User: The target is a rubrerythrin diiron-binding domain-containing protein from Candidatus Thorarchaeota: MSDAKTINQLLNVALTTSANHYDFYLKAANAVETPQVRALLMVLAETEGDLIERIRTMMATGILDAIEEIARTPQSEEPNPTPFGMDRTPFSASNPDTDPRLFACNRALEMEFKGYRFFKSISSRAKSEMMKRLFDYLAFIKSEQIIKIRRVCSSF

The starting design is a 64-residue minibinder: SKKEELKELLKELFKRVNEVSGDDDEMSDKEIEDEADVWADILKNFVVPIDFDFVKKLVEDIFL

Computed backbone of the complex, before any changes:
Amino acid sequence: MSDAKTINQLLNVALTTSANHYDFYLKAANAVETPQVRALLMVLAETEGDLIERIRTMMATGILDAIEEIARTPQSEEPNPTPFGMDRTPFSASNPDTDPRLFACNRALEMEFKGYRFFKSISSRAKSEMMKRLFDYLAFIKSEQIIKIRRVCSSF
Amino acid sequence: SKKEELKELLKELFKRVNEVSGDDDEMSDKEIEDEADVWADILKNFVVPIDFDFVKKLVEDIFL
Repeated sequence: MSDAKTINQLLNVALTTSANHYDFYLKAANAVETPQVRALLMVLAETEGDLIERIRTMMATGILDAIEEIARTPQSEEPNPTPFGMDRTPFSASNPDTDPRLFACNRALEMEFKGYRFFKSISSRAKSEMMKRLFDYLAFIKSEQIIKIRRVCSSF
Repeated sequence: SKKEELKELLKELFKRVNEVSGDDDEMSDKEIEDEADVWADILKNFVVPIDFDFVKKLVEDIFL
């Protein structure tokens, strides 16, 4: 019972984080001109929207509908957090010569990696086996998002 | 700032987590700094105003 209450509190934190990411991805997609980066940001927003709905379902009805997916999810490998455009982006957020594509890519990477680290910190050390598995699942989703970011952004 | 106050609380809590951890699970000082920064960033966006007693209880319930 106390595990279920703690899990719901953590799911609420994850829900708020996903809502903030969703808002950023939609706003950034509307602002960016490069079609490949716009498409990436829309895919990231869509994934956040799907995750928000899944989290809401888990909070409302428990994790029963997600149990099979959670149980089959492999432990995430540590994703690569290295910023893109190493020649031109020692500080990508404020560089006036920074490629707008690289700015969007590096902000998405930073946000997704921070989410991954948060979820992984719980899965690594939580007392509850259910918490460990749930947060490995959430960390895996973030690691898959980072793979998508790296595939699109590595060529710029 | 509220993030910095929250980060200092989290560092203290993660040191307590180390005290009950097995030898293989201990966080280094750098790991504690990095984890506390991540948690502070995420939790500062979750609840406004931030309830430090809520954060203490959350960390205790998960790890301790």

Where do they meet?

Model: The binder's second and third helices cover target Leu10, Val13, Phe118 and Ile122, a hydrophobic patch bordered by target Lys114, Arg117 and Arg125. All structures and outcomes here are predictions, not measurements. Each variant mutates the best binder so far, the template.

User: What does p.Phe46Asn + p.Phe63Tyr do? Phe46, in helix 2, touches target Asn12 and Val13; Phe63, in helix 3, touches target Ile122, Arg125 and Ala126.

Model: It is computed to be neutral, so the template stays. Asn46 hydrogen-bonds to target Thr17 and Asn20, and Tyr63 to target Ser121's backbone, perhaps only repaying the cost of burying polar groups.

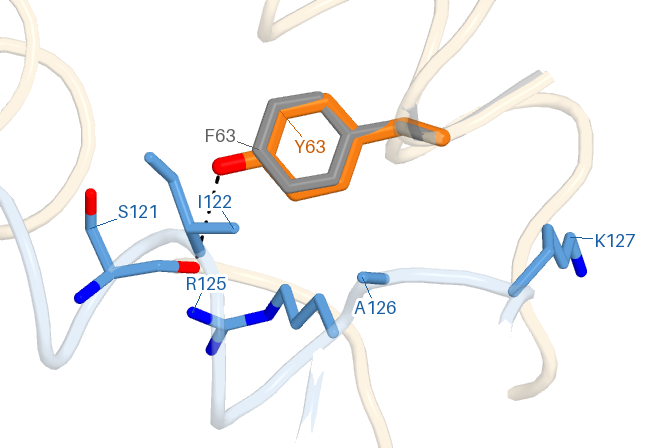
Binder p.Phe63Tyr, old side chain gray and new orange, with target residues including Ser121 and Arg125 in blue. Dashes in these pictures mark polar contacts in a single prediction; the description keeps to bonds found in a majority of the models.

User: And p.Glu35Arg + p.Phe54Asp? Glu35 forms a salt bridge with target Arg117, and Phe54 rests on target Gln9.

Model: This is predicted to destabilize the complex greatly, and no reliable binding mode emerges. Repulsion from Arg117 and lost aromatic packing could both contribute.

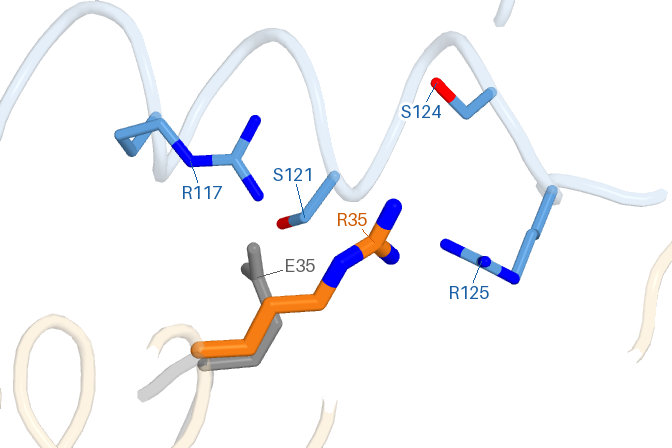
Binder p.Glu35Arg, overlaid on the template's pose, near target Arg117.

User: What about p.Val38Met + p.Phe46Leu + p.Leu58Ala + p.Ile62Leu? On the target, Val38 touches Lys114, Arg117 and Phe118, Phe46 touches Asn12 and Val13, and Leu58 and Ile62 share Leu10.

Model: The set is computed to be strongly unfavorable. The binder shifts, Met38 loses target Lys114, and Ala58 hardly reaches target Leu10, suggesting a poorer hydrophobic fit.

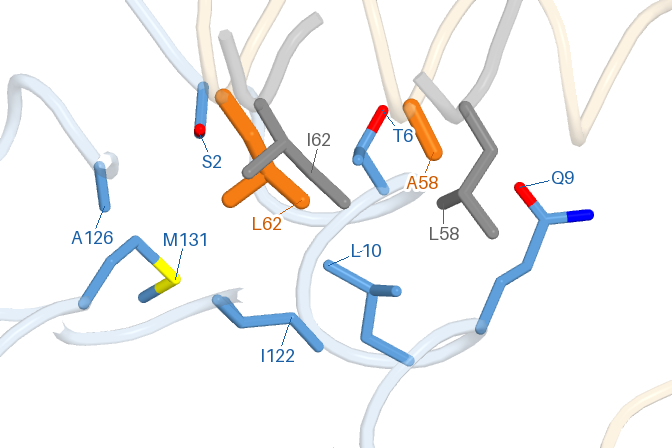
Binder p.Ile62Leu + p.Leu58Ala beside target Leu10, Ile122 and Met131.

User: How does p.Asp41Glu + p.Leu64Ile fare? Asp41 pairs with target Lys114, while terminal Leu64 grazes target Lys127.

Model: Predicted stability hardly changes. Glu41 touches Lys114 without the salt bridge, and binder Lys3 nears that same positive charge. Ile64's backbone hydrogen bond to Lys127 may compensate.

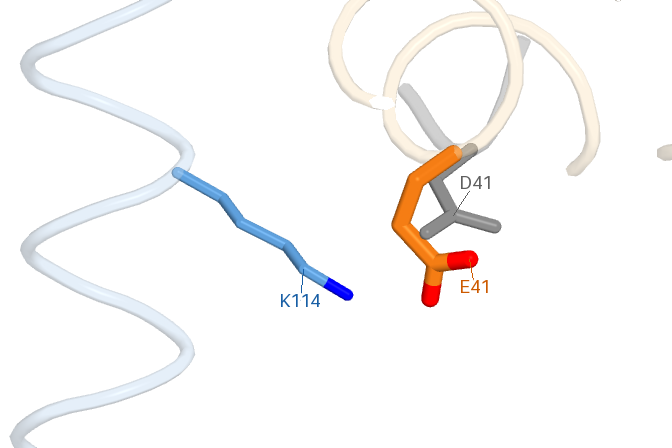
Binder p.Asp41Glu beside target Lys114.

User: Consider p.Glu26Arg + p.Phe46Leu + p.Ile62Val + p.Phe63Leu. Glu26 has no steady partner; the others touch target Val13, Leu10 and Ile122, respectively.

Model: Together they are predicted to destabilize the complex. Val62 retains its partners and Leu46 meets target Val13 and Thr16, but Leu63 loses target Ile122 and Ala126, a plausible cost of removing the ring.

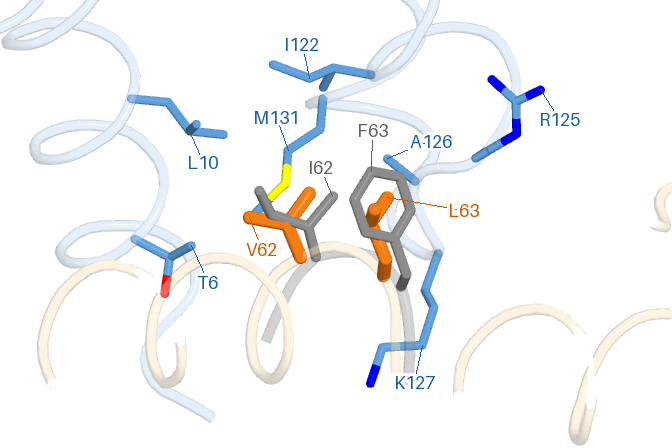
Binder p.Ile62Val + p.Phe63Leu near target Leu10, Ile122 and Arg125.

User: And p.Glu26Ala + p.Met27Phe + p.Glu35Leu + p.Val38Ile? In the loop, Glu26 is free and Met27 touches target Arg125; Glu35 and Val38 both meet target Arg117.

Model: This variant is computed to be favorable and becomes the template. Ala26 grazes Arg125, Phe27 lies against it, Leu35 trades the salt bridge for contact with target Ser121, and Ile38 keeps valine's partners. Added nonpolar packing may help, though no mutation is isolated.

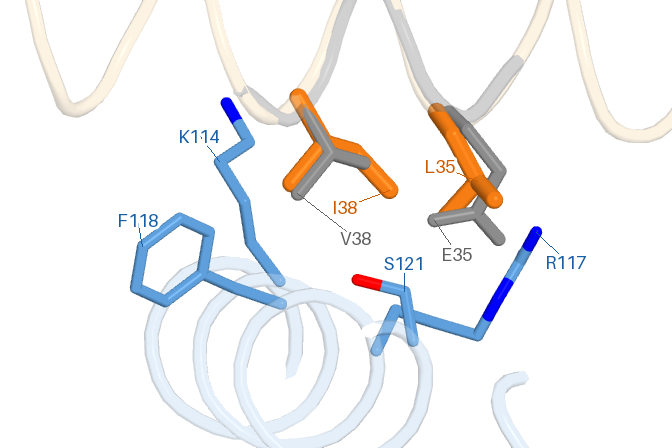
Binder p.Val38Ile + p.Glu35Leu beside target Arg117, Phe118 and Ser121.

User: What of p.Phe27Tyr + p.Asp34Glu + p.Ile38Val + p.Phe63His? Both phenylalanines touch target Arg125, Asp34 skims target Arg117, and Ile38 covers target Phe118.

Model: It is predicted to destabilize the complex severely. The binder cannot be placed reliably; histidine may be too polar beside target Ile122, but that is conjecture.

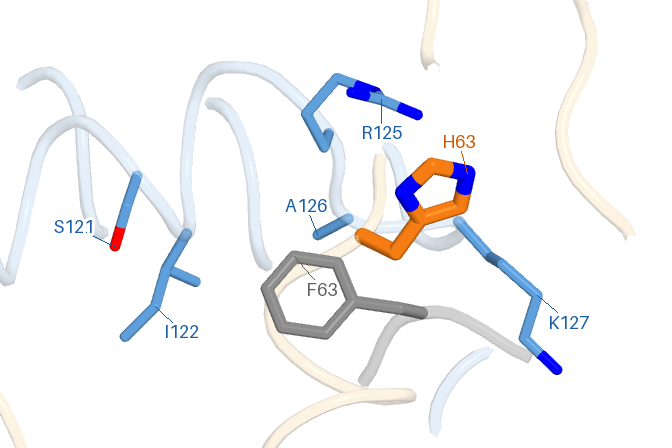
Binder p.Phe63His, overlaid on the template's pose, near target Ile122 and Arg125.

User: How about p.Ser21Glu + p.Phe27Tyr + p.Asp41Trp + p.Phe54Thr? Ser21 grazes target Arg125, Phe27 rests on it, Asp41 pairs with target Lys114, and Phe54 meets target Gln9.

Model: The computed effect is very unfavorable. Contacts at 21 and 27 persist, but Trp41 loses the salt bridge and Thr54 scarcely reaches Gln9. Either loss could matter.

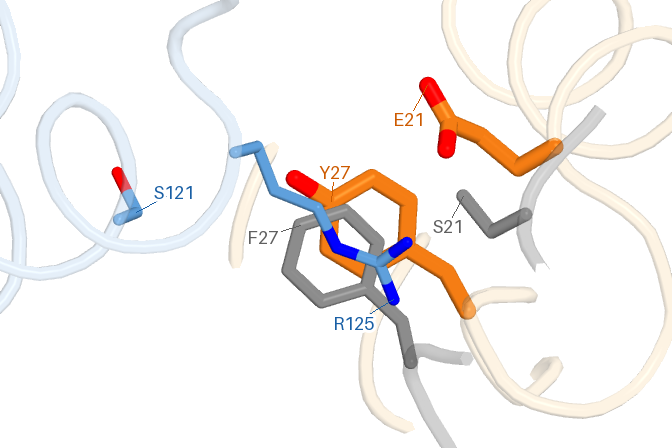
Binder p.Phe27Tyr + p.Ser21Glu near target Ser121 and Arg125.

User: And p.Phe46Asn + p.Leu64Ile? Phe46 now touches target Asn12, Val13 and Thr16; Leu64's backbone bonds to target Lys127.

Model: The pair is predicted to stabilize the complex and is carried forward. Asn46 hydrogen-bonds to target Thr17 and Asn20, while Ile64 only brushes Lys127. An amide plausibly suits that polar patch, but both mutations appear in earlier neutral variants, so context seems to matter.

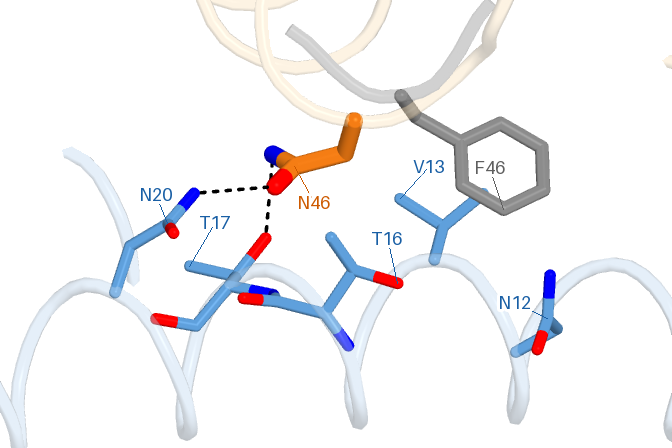
Binder p.Phe46Asn beside target Thr16, Thr17 and Asn20.

User: What does p.Trp39Phe + p.Phe54His do? Trp39 covers target Phe118 and Ile122 and hydrogen-bonds to target Ser121; Phe54 touches target Gln9.

Model: It is computed to be highly unfavorable, leaving the binder's position uncertain. Phenylalanine cannot donate tryptophan's hydrogen bond, and His54 may pack poorly.

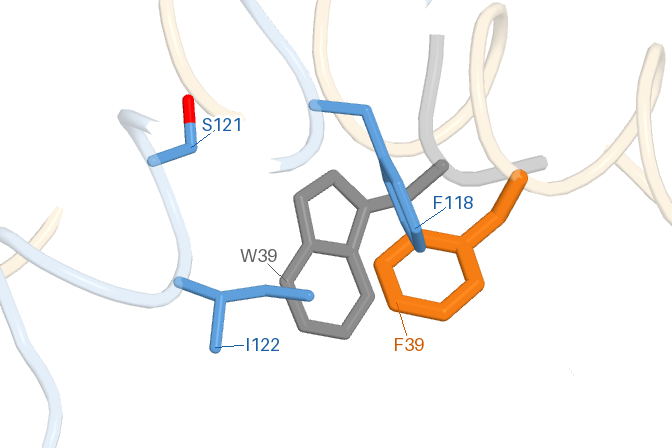
Binder p.Trp39Phe with target Phe118, Ser121 and Ile122.

User: And p.Asp25Glu + p.Phe63Val? Asp25's backbone bonds to target Arg125; Phe63 sits among target Ser121, Ile122, Arg125 and Ala126.

Model: A large destabilization is predicted, with no trustworthy arrangement. Valine is probably too small for that hollow, although Glu25 may contribute.

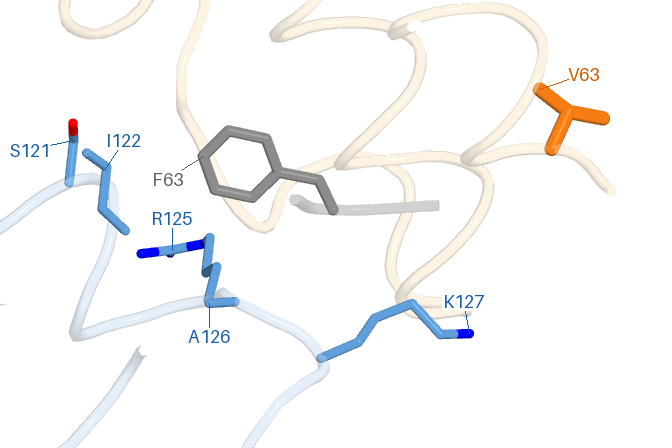
Binder p.Phe63Val, overlaid on the template's pose, near target Ile122 and Ala126.

User: Consider p.Glu5Lys + p.Ala26Glu + p.Phe27Met + p.Asn46Arg. Glu5 lacks a steady partner, Ala26 and Phe27 adjoin target Arg125, and Asn46 bonds to target Thr17 and Asn20.

Model: This combination is computed to be unfavorable. Arg46 touches only target Val13 while the other positions keep their contacts, so the lost hydrogen bonds are a likely cause.

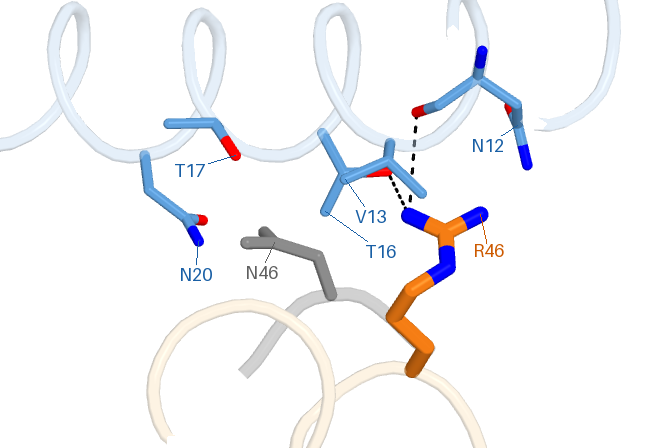
Binder p.Asn46Arg near target Val13, Thr17 and Asn20.

User: What about p.Asp24Glu + p.Phe27Met? Asp24 makes no lasting contact, and Phe27 leans on target Arg125.

Model: The prediction is essentially unchanged. Glu24 stays free and Met27 still meets Arg125, suggesting that a ring is optional there.

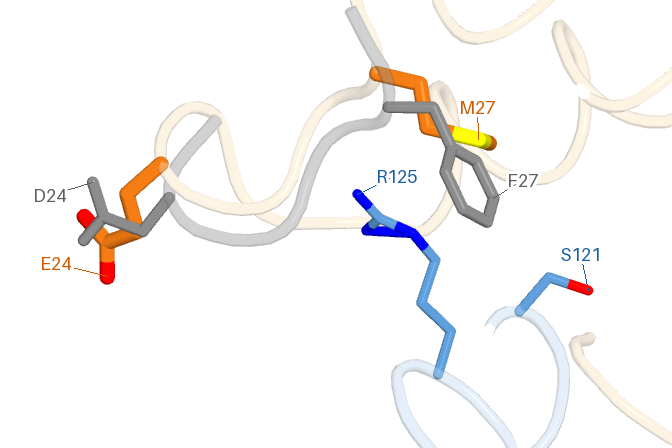
Binder p.Phe27Met + p.Asp24Glu with target Ser121 and Arg125.

User: And p.Asp34Glu + p.Asp41Glu? Asp34 just reaches target Arg117, and Asp41 pairs with target Lys114.

Model: These are predicted to stabilize the complex, and both enter the template. Glu34 gains a salt bridge with Arg117; Glu41 keeps its bridge and also lies against Lys114. Longer side chains probably reach these charges more easily.

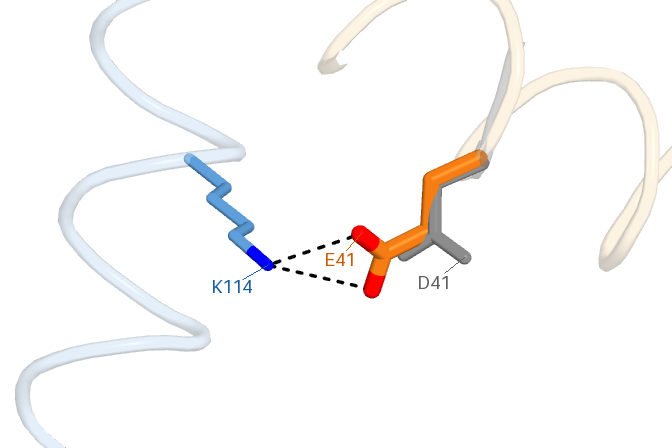
Binder p.Asp41Glu next to target Lys114.

User: How does p.Asp25Gly + p.Phe63Tyr fare? Both old residues contact target Arg125, Asp25 through its backbone.

Model: It is computed to be neutral. Gly25 keeps the backbone bond, which needs no side chain. Tyr63 adds a hydrogen bond to target Ser121's backbone, apparently for little gain.

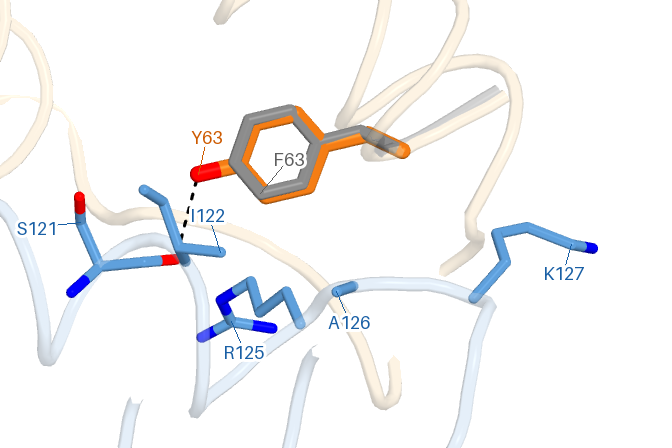
Binder p.Phe63Tyr among target Ser121, Ile122 and Arg125.

User: And p.Asp24Glu + p.Phe63Tyr, changing the free loop aspartate and the ring against target Ile122?

Model: No appreciable change is predicted. Glu24 finds no partner, and Tyr63 again bonds to target Ser121's backbone. Its ring seems to matter more than its hydroxyl.

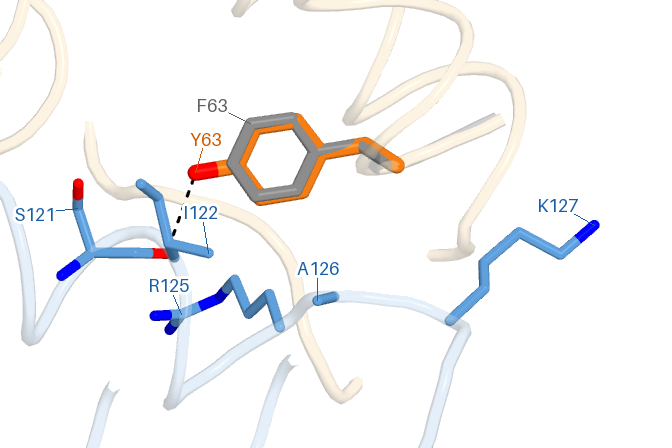
Binder p.Phe63Tyr beside target Ser121, Ile122 and Ala126.

User: What of p.Asp25Asn + p.Trp39Tyr? Asp25 bonds to target Arg125; Trp39 contacts target Phe118, Ser121 and Ile122.

Model: Computed stability stays level, so the template stands. Asn25 keeps the backbone bond. Tyr39 loses Ile122 but retains Phe118 and the Ser121 hydrogen bond, which may suffice. Binder Asn46 also swaps its bond to target Asn20 for one to Thr16.

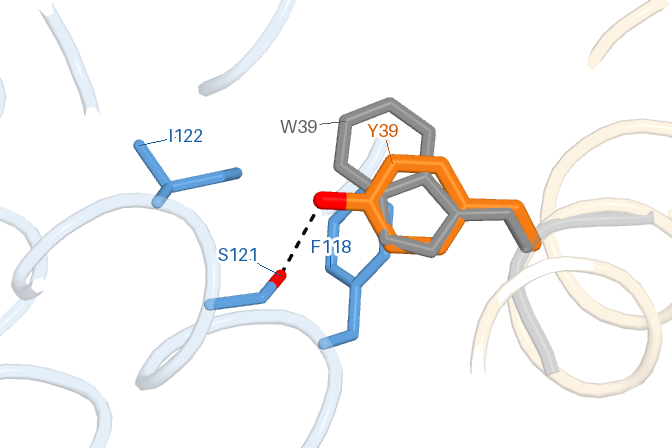
Binder p.Trp39Tyr with target Phe118, Ser121 and Ile122.

User: Which design comes out best?

Model: The template carrying p.Glu26Ala + p.Met27Phe + p.Asp34Glu + p.Glu35Leu + p.Val38Ile + p.Asp41Glu + p.Phe46Asn + p.Leu64Ile is computed to be far more favorable than the start, with a confidently predicted interface: SKKEELKELLKELFKRVNEVSGDDDAFSDKEIEELADIWAEILKNNVVPIDFDFVKKLVEDIFI

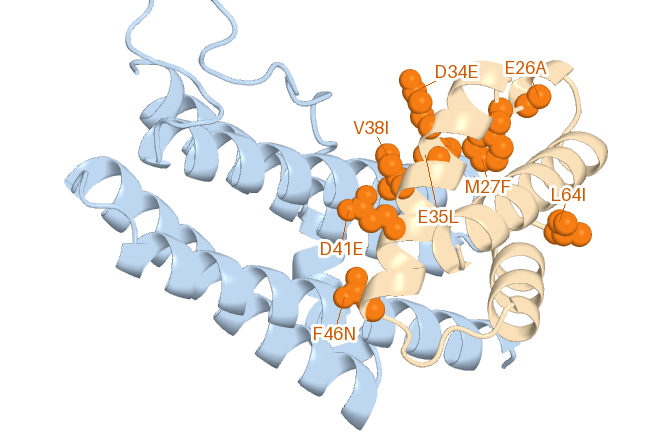
The final complex, with the target pale blue, the binder pale orange and side chains changed from the start as orange spheres.

User: What does this target want from a binder?

Model: The predictions favor a hydrophobic center: binder Ile38 and Ile42 on target Phe118, binder Leu43 on target Val13, and binder Leu58 and Ile62 on target Leu10. Binder position 39 suits an aromatic that can hydrogen-bond to target Ser121, and 63 suits phenylalanine or tyrosine.

Around that center, they favor binder glutamates at 34 and 41 facing target Arg117 and Lys114, asparagine at 46 facing target Thr17 and Asn20, and nonpolar side chains at 27 and 35.

They disfavor variants with arginine at binder 35 or 46, tryptophan at 41, alanine at 58, polar replacements for Phe54, or leucine, valine or histidine at 63. Every variant combines mutations, so each preference remains an inference.